A phenylalanine on an accessible strand distinguished this site, where a binder could both pair with the backbone and pack against an aromatic ring. The target was a CENP-V/GFA domain-containing protein from Dothideomycetes. The structures and binding effects described here were all predicted by computation, and none was measured.

Target sequence: MTEDTRITRSVRCNCGKVSFTVTGIDRLAVHCYCVNCQRTTGSAFAHNHRFSEASIIFDRGEEFVKQYADGDTDSKRLMLRHFCVNCGSPLFLKSTAVADFVAVHEGSTTEKSKSQPVLELFVHEKHPWIGDVKGDYRGPPPFPWDPQPCSSA

Starting 63-residue minibinder: MDEERIRELAQDMLLSALFEHIDIDKAEIELVEKKKKKGSHHSEYELKLYFNGKLYFRLRFKQ

The two are predicted to dock like this:
Amino acid sequence: MTEDTRITRSVRCNCGKVSFTVTGIDRLAVHCYCVNCQRTTGSAFAHNHRFSEASIIFDRGEEFVKQYADGDTDSKRLMLRHFCVNCGSPLFLKSTAVADFVAVHEGSTTEKSKSQPVLELFVHEKHPWIGDVKGDYRGPPPFPWDPQPCSSA
Amino acid sequence: MDEERIRELAQDMLLSALFEHIDIDKAEIELVEKKKKKGSHHSEYELKLYFNGKLYFRLRFKQ
């Protein structure tokens, strides 16, 4: 949506050597249950805030950020996972499929998010004891409220 | 809800986890209206998308 709200999130690693901000179009907070997100975070899911048309501005420590290309290099569909090489904190992701896409790990943000997660991804890999996100999507864009079904509904 | 808009939304939202090839045009769409909660004036809806029988995307909303 071209008129979507732009927001900024601030991120730092556990050791403090890396600090940056991400500014972009707000693409909502999510829980991702895919196995690699679980491994990356060492948790039952990744809690991410997603951005499009995003820019990253480092305050410090860009040289401590290392990239791991996660996925099939032959197909070139890779998640580019970024972390602090000194302390291991997962920080943000990019995608080779979309040039200006960024997702920050909310566990590494410096200010508590005011956005409740509303979306769950890779739900088939969710541990059965993890409850559903409780937020309801209430925004008009990008989700139309027109109840017209498609022809096969 | 317009199926094309649903697929565009899902494609955008799935980008953060795309290390498998996911063809959004082949996703099976399930939109379920849940029973209204006691005292609520809003219907609850759940949007689910499946790929090869696996649940990849779940969004809950009220209308």
């Amino acid at each position: 949506m071209t008129e979507d709200t732009r927001i900024t999130r601030s991120v730092r690693c556990n050791c403090g050597k890396v600090s940056f901000t991400v500014t972009g179009i707000d693409r909502l907070a999510v829980h991702c249950y895919c196995v690699n997100c679980q491994r990356t975070t060492g948790s039952a899911f990744a809690h991410n805030h997603r951005f499009s048309e995003a820019s990253i501005i480092f305050d410090r420590g860009e040289e401590f950020v290392k990239q791991y290309a996660d996925g099939d290099t032959d197909s070139k569909r890779l998640m580019l996972r970024h972390f602090c090489v000194n302390c291991g904190s997962p920080l943000f992701l990019k995608s080779t499929a979309v040039a200006d896409f960024v997702a920050v790990h909310e566990g590494s943000t410096t200010e508590k998010s005011k956005s409740q997660p509303v979306l769950e991804l890779f739900v088939h890999e969710k541990h059965p004891w993890i409850g559903d996100v409780k937020g309801d999507y209430r925004g008009p864009p990008p989700f139309p409220w027109d109840p017209q079904p498609c022809s096969s509904a | 809800m317009d199926e094309e808009r649903i697929r565009e939304l899902a494609q955008d939202m799935l980008l953060s986890a795309l290390f498998e090839h996911i063809d959004i045009d082949k996703a099976e769409i399930e939109l379920v209206e849940k029973k209204k909660k006691k005292g609520s004036h809003h219907s609850e809806y759940e949007l689910k998308l499946y790929f090869n029988g696996k649940l990849y995307f779940r969004l809950r909303f009220k209308q």

The binder's first helix lay across the target, while its third strand paired with the target strand bearing that ring, Phe122. Below, residues numbered above 63 are the target's, and lower numbers are the binder's unless marked otherwise. Each round was compared with the baseline, the best design so far, and mutations were carried forward only where stated.

Round 1 introduced p.Met13Ile/p.Leu14Met/p.Leu15Tyr/p.Ile22Val and was expected to bind about as well as the start. In a shifted pose, helix residue Ile13 added Phe143 to its Leu119 contact, and Tyr15 reached beyond Val98 to Trp145 and Pro147. Met14 lost Leu121, and loop residue Val22 had no lasting partner. The hydrophobic gains and losses may have cancelled.

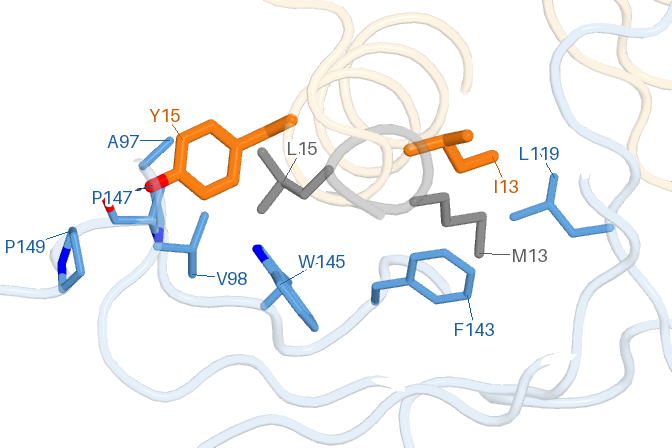
p.Met13Ile and p.Leu15Tyr near Val98, Leu119, Phe143 and Trp145, with old side chains gray, new ones orange and target residues blue. Only one of the repeated predictions is pictured each time, with dashes for its possible hydrogen bonds; some don't hold up in repeat predictions, and the text doesn't count them.

In round 2, p.Arg58Phe/p.Phe61Leu left predicted binding essentially unchanged. On the third strand, Phe58 gave up the salt bridges to Glu120 and Asp132 but kept its backbone pairing with Glu120. Leu61 traded Trp145 for Tyr137 as the pose moved. The backbone may have mattered more here than the charge.

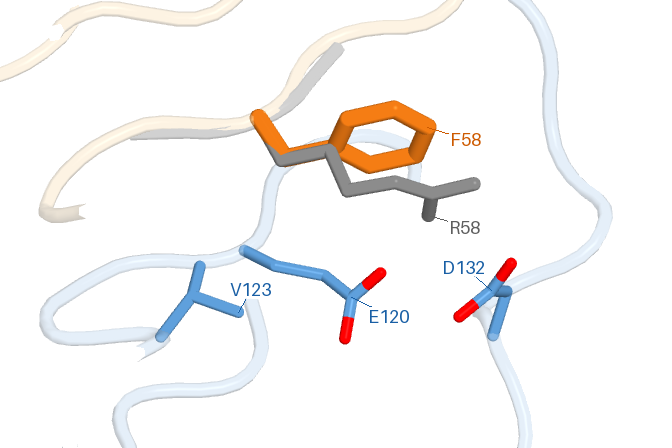
p.Arg58Phe beside Glu120, Val123 and Asp132.

Round 3, p.Leu18Asn, was expected to be neither a stronger nor a weaker binder. This helix leucine had only grazed Arg77 and Met79, so there was probably little to lose when a polar asparagine settled against Met79.

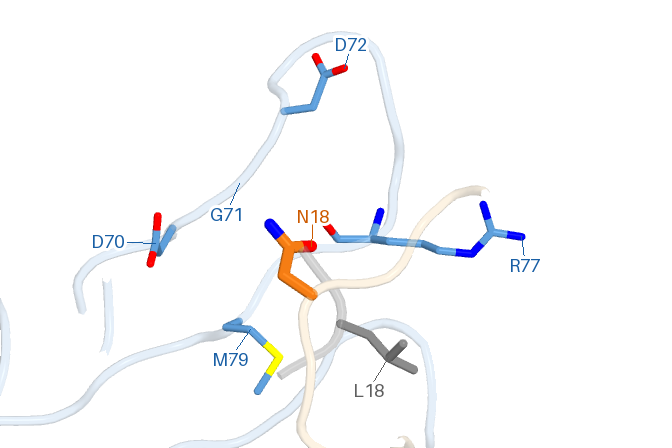
p.Leu18Asn near Arg77 and Met79.

With p.Leu15Thr/p.Phe19Ala, round 4 also matched the baseline's expected strength. The smaller helix side chains gave up packing, on Val98 at position 15 and on target Cys34, Asn36 and Met79 at position 19. New contacts, including a hydrogen bond from Ser16 to target Arg50, may have compensated.

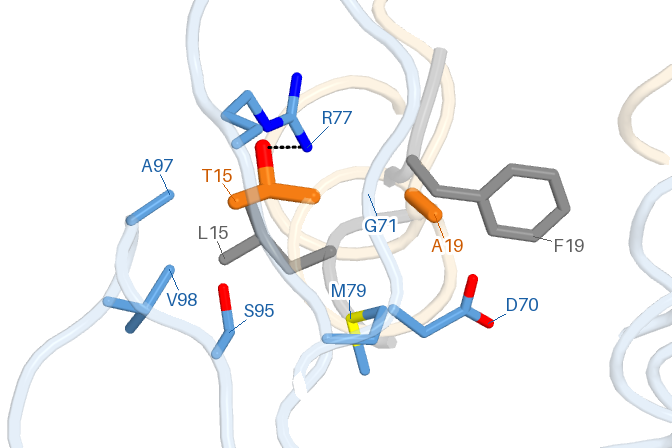
p.Phe19Ala and p.Leu15Thr near Arg77, Met79 and Val98.

Round 5 made p.His21Gly, which was expected to be a much stronger binder and became the baseline. In the loop after the helix, histidine had packed against and hydrogen-bonded to Arg77. Glycine instead formed backbone hydrogen bonds with Asp74 and Ser75, plausibly because its flexibility and lack of a side chain allowed a close approach. The pose shifted, and Asp12 added a salt bridge with target Arg50 to the one with target Arg27. Phe19 now occupied a largely hydrophobic pocket that included Met79, Leu93, Phe101 and Ala103.

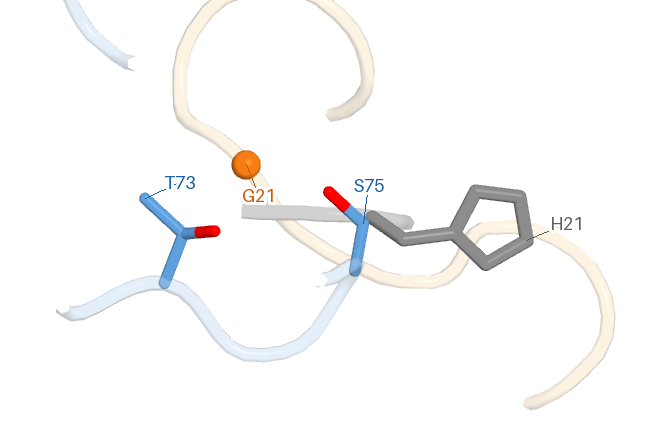
p.His21Gly beside Thr73 and Ser75, with the old binder laid onto the new pose.

Round 6, p.Leu18Ile/p.Phe19Leu/p.Phe57Tyr/p.Leu59Arg, was expected to be a weaker binder. Leu19 retained only Val98 and Phe101 from the pocket, and Ile18 left Ala97 and Val98 for Trp145. On the strand, Tyr57 kept Leu121 and Phe122, while Arg59 exchanged Leu119 and Tyr137 for Val118 and the Asp136 backbone. An underfilled pocket was a plausible cause, though not an isolated one.

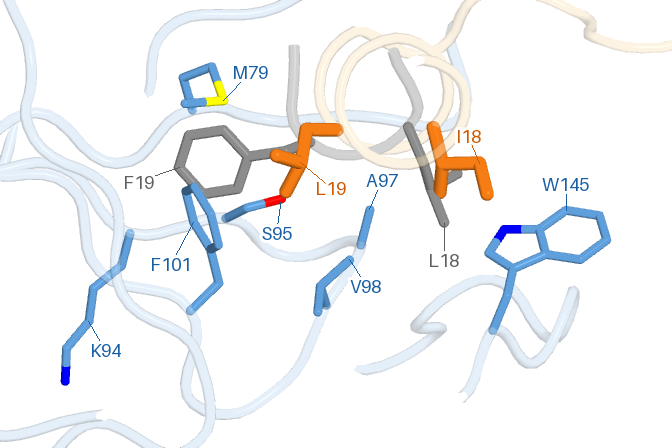
p.Phe19Leu and p.Leu18Ile among Met79, Val98, Phe101 and Trp145.

For p.Leu18Glu/p.Glu20Met/p.Leu55Phe/p.Tyr56Lys in round 7, expected binding stayed level. On the helix, Glu18 kept Val98 but lost Ala97, and Met20 added Met79 to its contacts with Leu121 and Phe122. Phe55 still lay on Val123 but lost its backbone bonding to His124. Lys56 preserved the tyrosine's pairing and packing, suggesting that a ring was dispensable there.

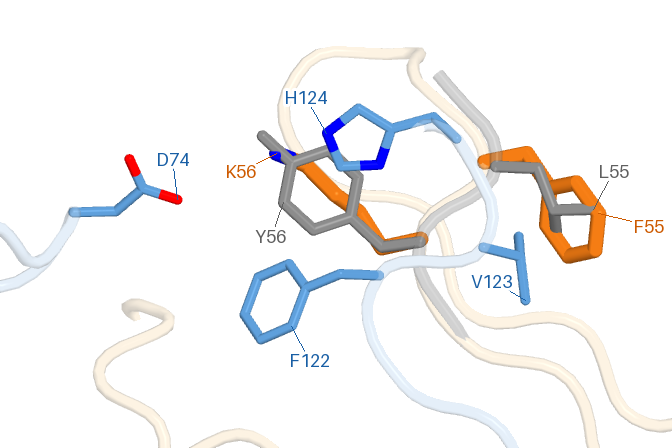
p.Tyr56Lys and p.Leu55Phe along Phe122, Val123 and His124.

Round 8 combined p.Ser40Lys/p.Leu59Arg, yielding what was expected to be a stronger binder and the next baseline. Loop position 40 had no persistent target contact before or after. Arg59 moved from Leu119 and Tyr137 to Val118, close to the like-charged target Arg50, and Met13 picked up Leu119. These contacts did not readily explain the gain. Arg59 had also been present in round 6, so its effect was uncertain.

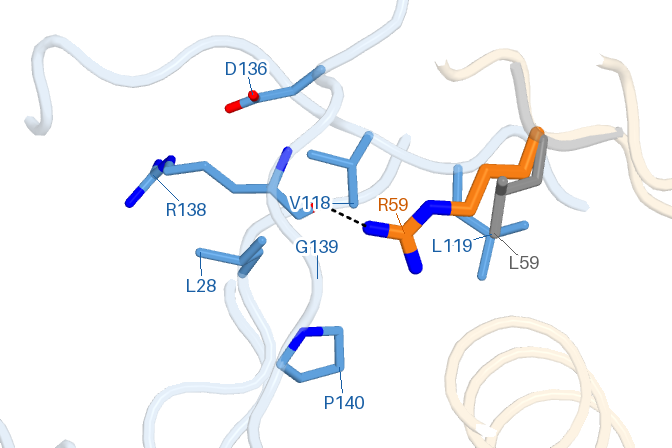
p.Leu59Arg near Val118, Leu119 and Asp136.

In round 9, p.Gln11Glu/p.Glu20Gln made no real difference to predicted affinity. Helix position 11 stayed off the target, and Gln20 lay on Leu121 and Phe122 as glutamate had, suggesting that this contact did not rely on charge.

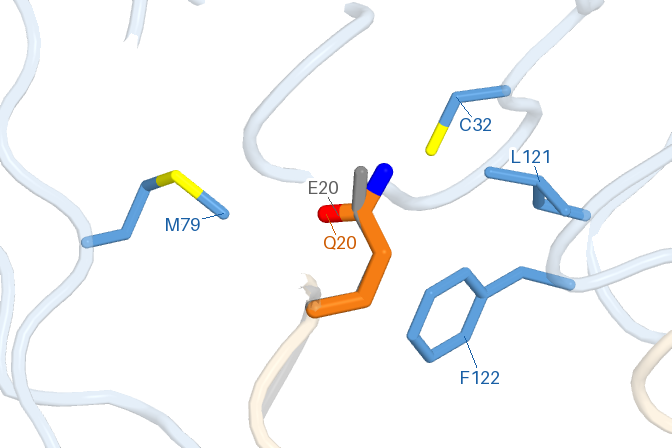
p.Glu20Gln beside Met79, Leu121 and Phe122.

A much weaker binder was expected from p.Leu18Phe in round 10. The ring kept Val98 but lost Ala97, and the pose shifted, separating Asp12 from target Arg27, Met13 from Leu119 and Leu15 from Phe101. Glutamate had lost Ala97 without apparent cost, so the likelier problem was a bulky, rigid ring displacing the helix.

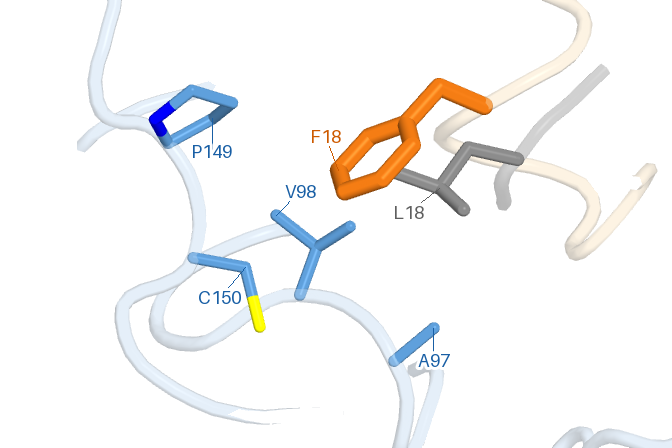
p.Leu18Phe next to Ala97 and Val98.

Round 11, p.Asp12Thr/p.Glu20Ile/p.Leu55His/p.Lys62Glu, was likewise expected to bind far more weakly. Neutral Thr12 lay on Pro142, without the salt bridges to target Arg27 and Arg50, and Ile20 traded Leu121 for Gln148 in an altered pose. His55 gained backbone pairing with Val123 and His124, while Glu62 bridged to Arg138 but sat near the acidic Asp136. Losing the helix's charged anchor may have outweighed the strand's gains.

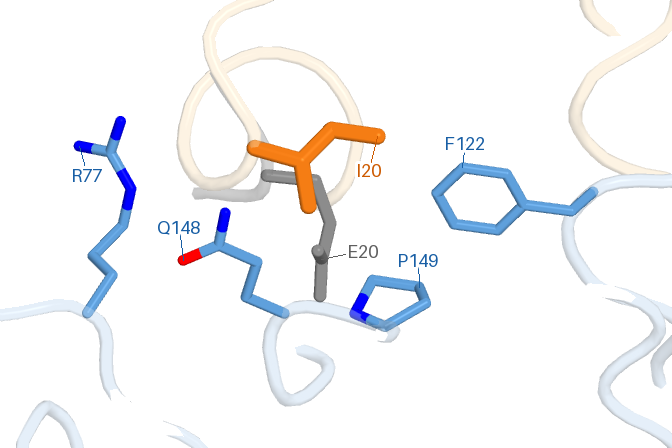
p.Glu20Ile near Phe122 and Gln148, with the old binder laid onto the new pose.

Round 12 tested p.Lys54Gln, with no appreciable change in expected strength. Both side chains packed on His124 at the start of the third strand, so the positive charge seemed unnecessary.

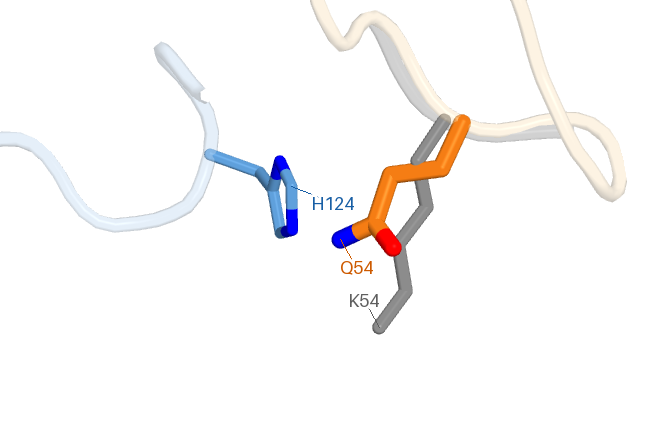
p.Lys54Gln against His124.

After p.Tyr56Met in round 13, the design was again expected to bind like the baseline. Methionine maintained the backbone bonds to Phe122 and Val123 and the packing on Phe122 and His124. As with lysine, a long flexible side chain apparently sufficed.

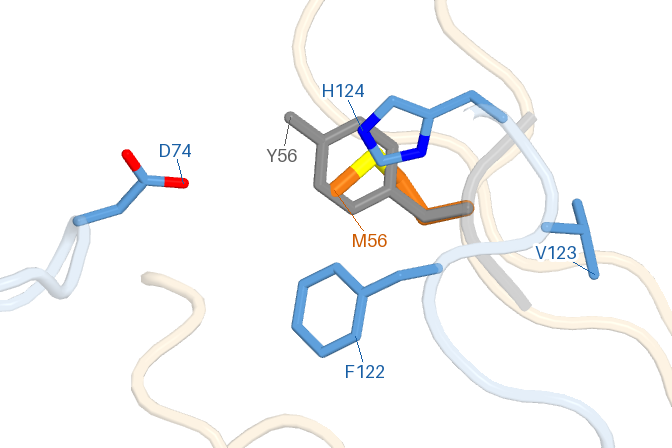
p.Tyr56Met beside Phe122, Val123 and His124.

Round 14, p.His42Tyr, was neutral for predicted binding, consistent with neither ring at this loop position making lasting contact with the target.

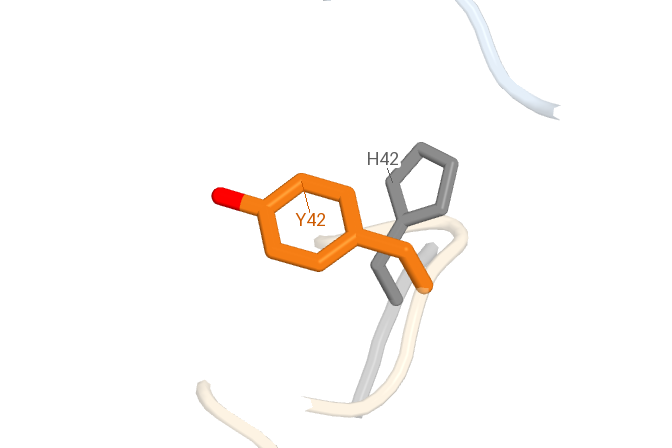
p.His42Tyr, with no target residue close enough to be drawn.

In round 15, p.Phe19Tyr/p.Lys62Leu was expected to give a weaker binder. Tyr19 stayed in the pocket and hydrogen-bonded to the Leu93 backbone but lost Ala103. Leu62 packed on Asp136, where lysine had only brushed Tyr137. A hydroxyl may have fitted the pocket poorly, although placing leucine against an acid could also have contributed.

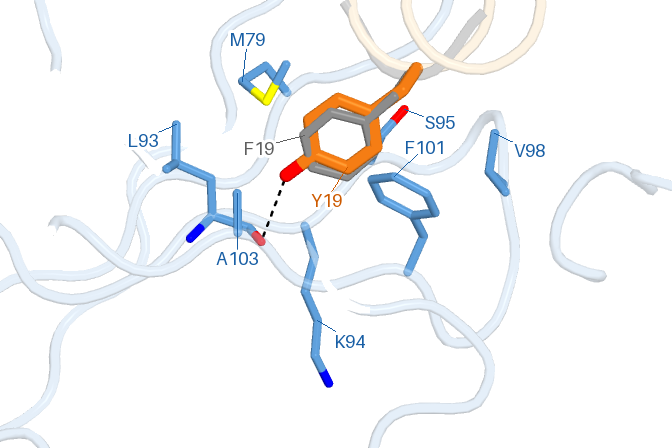
p.Phe19Tyr among Met79, Leu93, Phe101 and Ala103.

Round 16 brought together p.Glu20Met/p.His42Tyr/p.Lys54Gln/p.Arg60Pro, was expected to be a stronger binder, and replaced the baseline. Met20 added Met79 to its hydrophobic partners, Tyr42 now reached Tyr137, and Gln54 stayed on His124. On the third strand, Pro60 surrendered arginine's salt bridge with Asp132 and packed along Val133, Lys134 and Gly135, where its compact ring may have suited the loop. Helix residue Arg5 gained a hydrogen bond to the Arg138 backbone. The other mutations had appeared in neutral rounds, which pointed to proline or the combination, but proline was never tested alone.

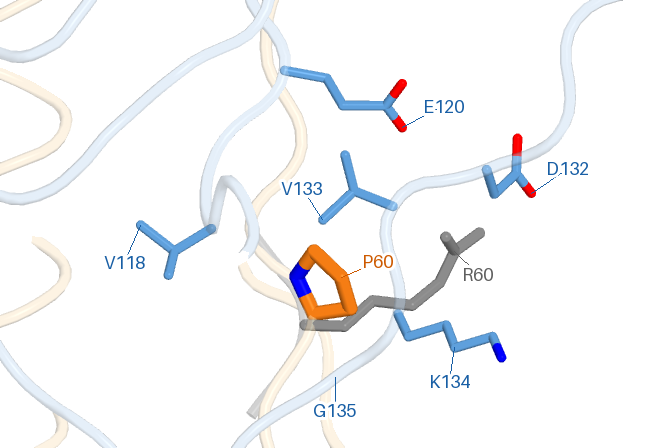
p.Arg60Pro beside Asp132, Val133, Lys134 and Gly135.

Round 17, p.Glu8Leu/p.Asp12Glu/p.Leu31Ile/p.Lys62Asn, produced what was expected to be a weaker binder. Leu8 and Ile31 had no stable target contacts. Glu12 kept target Arg27 but lost target Arg50 and Pro140, suggesting that length mattered as well as charge. Asn62 exchanged backbone pairing with Asp136 for a hydrogen bond to Gly139, and Arg5 lost its hold on Tyr137 and Arg138. Any of these losses could have contributed.

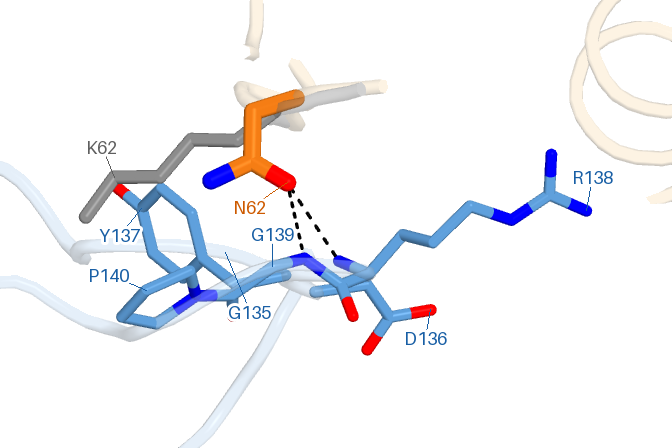
p.Lys62Asn near Asp136, Tyr137 and Gly139.

With p.Phe19Met/p.Leu47His, round 18 was expected to be a much weaker binder. Position 47, on the second strand, remained away from the interface. Met19 kept Ser95, Val98 and Phe101 but lost Met79, Leu93, Lys94 and Ala103, and the shifted pose broke the bridge from Asp12 to target Arg27. Methionine probably could not fill the pocket as a flat ring did, though His47 might also have disturbed the binder's fold.

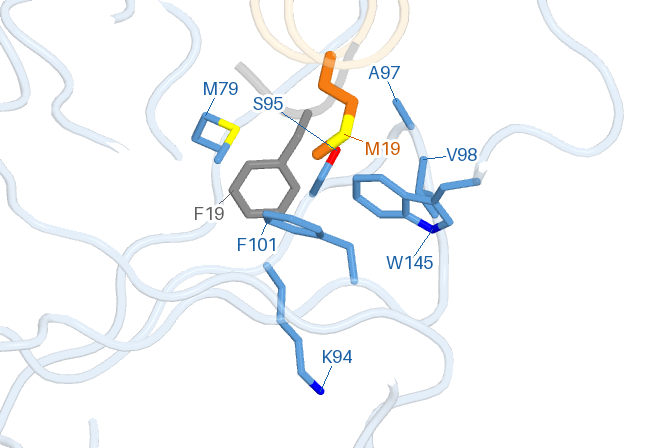
p.Phe19Met near Met79, Ser95, Val98 and Phe101.

The best design came from round 16 and carried p.Glu20Met/p.His21Gly/p.Ser40Lys/p.His42Tyr/p.Lys54Gln/p.Leu59Arg/p.Arg60Pro. Its interface was confidently modelled, and it was expected to be a much stronger binder than the start.

Final sequence: MDEERIRELAQDMLLSALFMGIDIDKAEIELVEKKKKKGKHYSEYELKLYFNGQLYFRRPFKQ

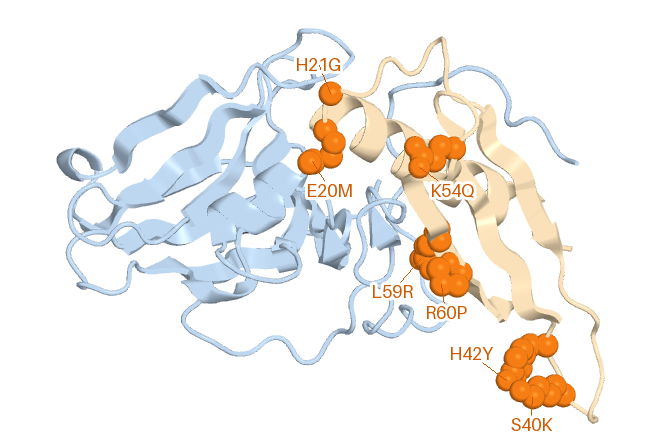
The final complex, with the target pale blue, the binder pale orange and side chains that differ from the start as orange spheres.

For this target, the predictions favored glycine at binder position 21, with its backbone against Asp74 and Ser75. In the resulting pose they favored phenylalanine at 19 for the pocket around Met79, Leu93 and Phe101, aspartate at 12 for target Arg27 and Arg50, and a moderately sized residue such as leucine at 18. The third strand paired with Glu120, Phe122 and Val123 and tolerated varied side chains at 54 and 56. Met20, Arg59 and Pro60 were favored only within combinations. The clearest thing to avoid was phenylalanine at 18. Replacing Phe19, Asp12 or Lys62 in this pose also accompanied weaker predicted binding, though always alongside other mutations.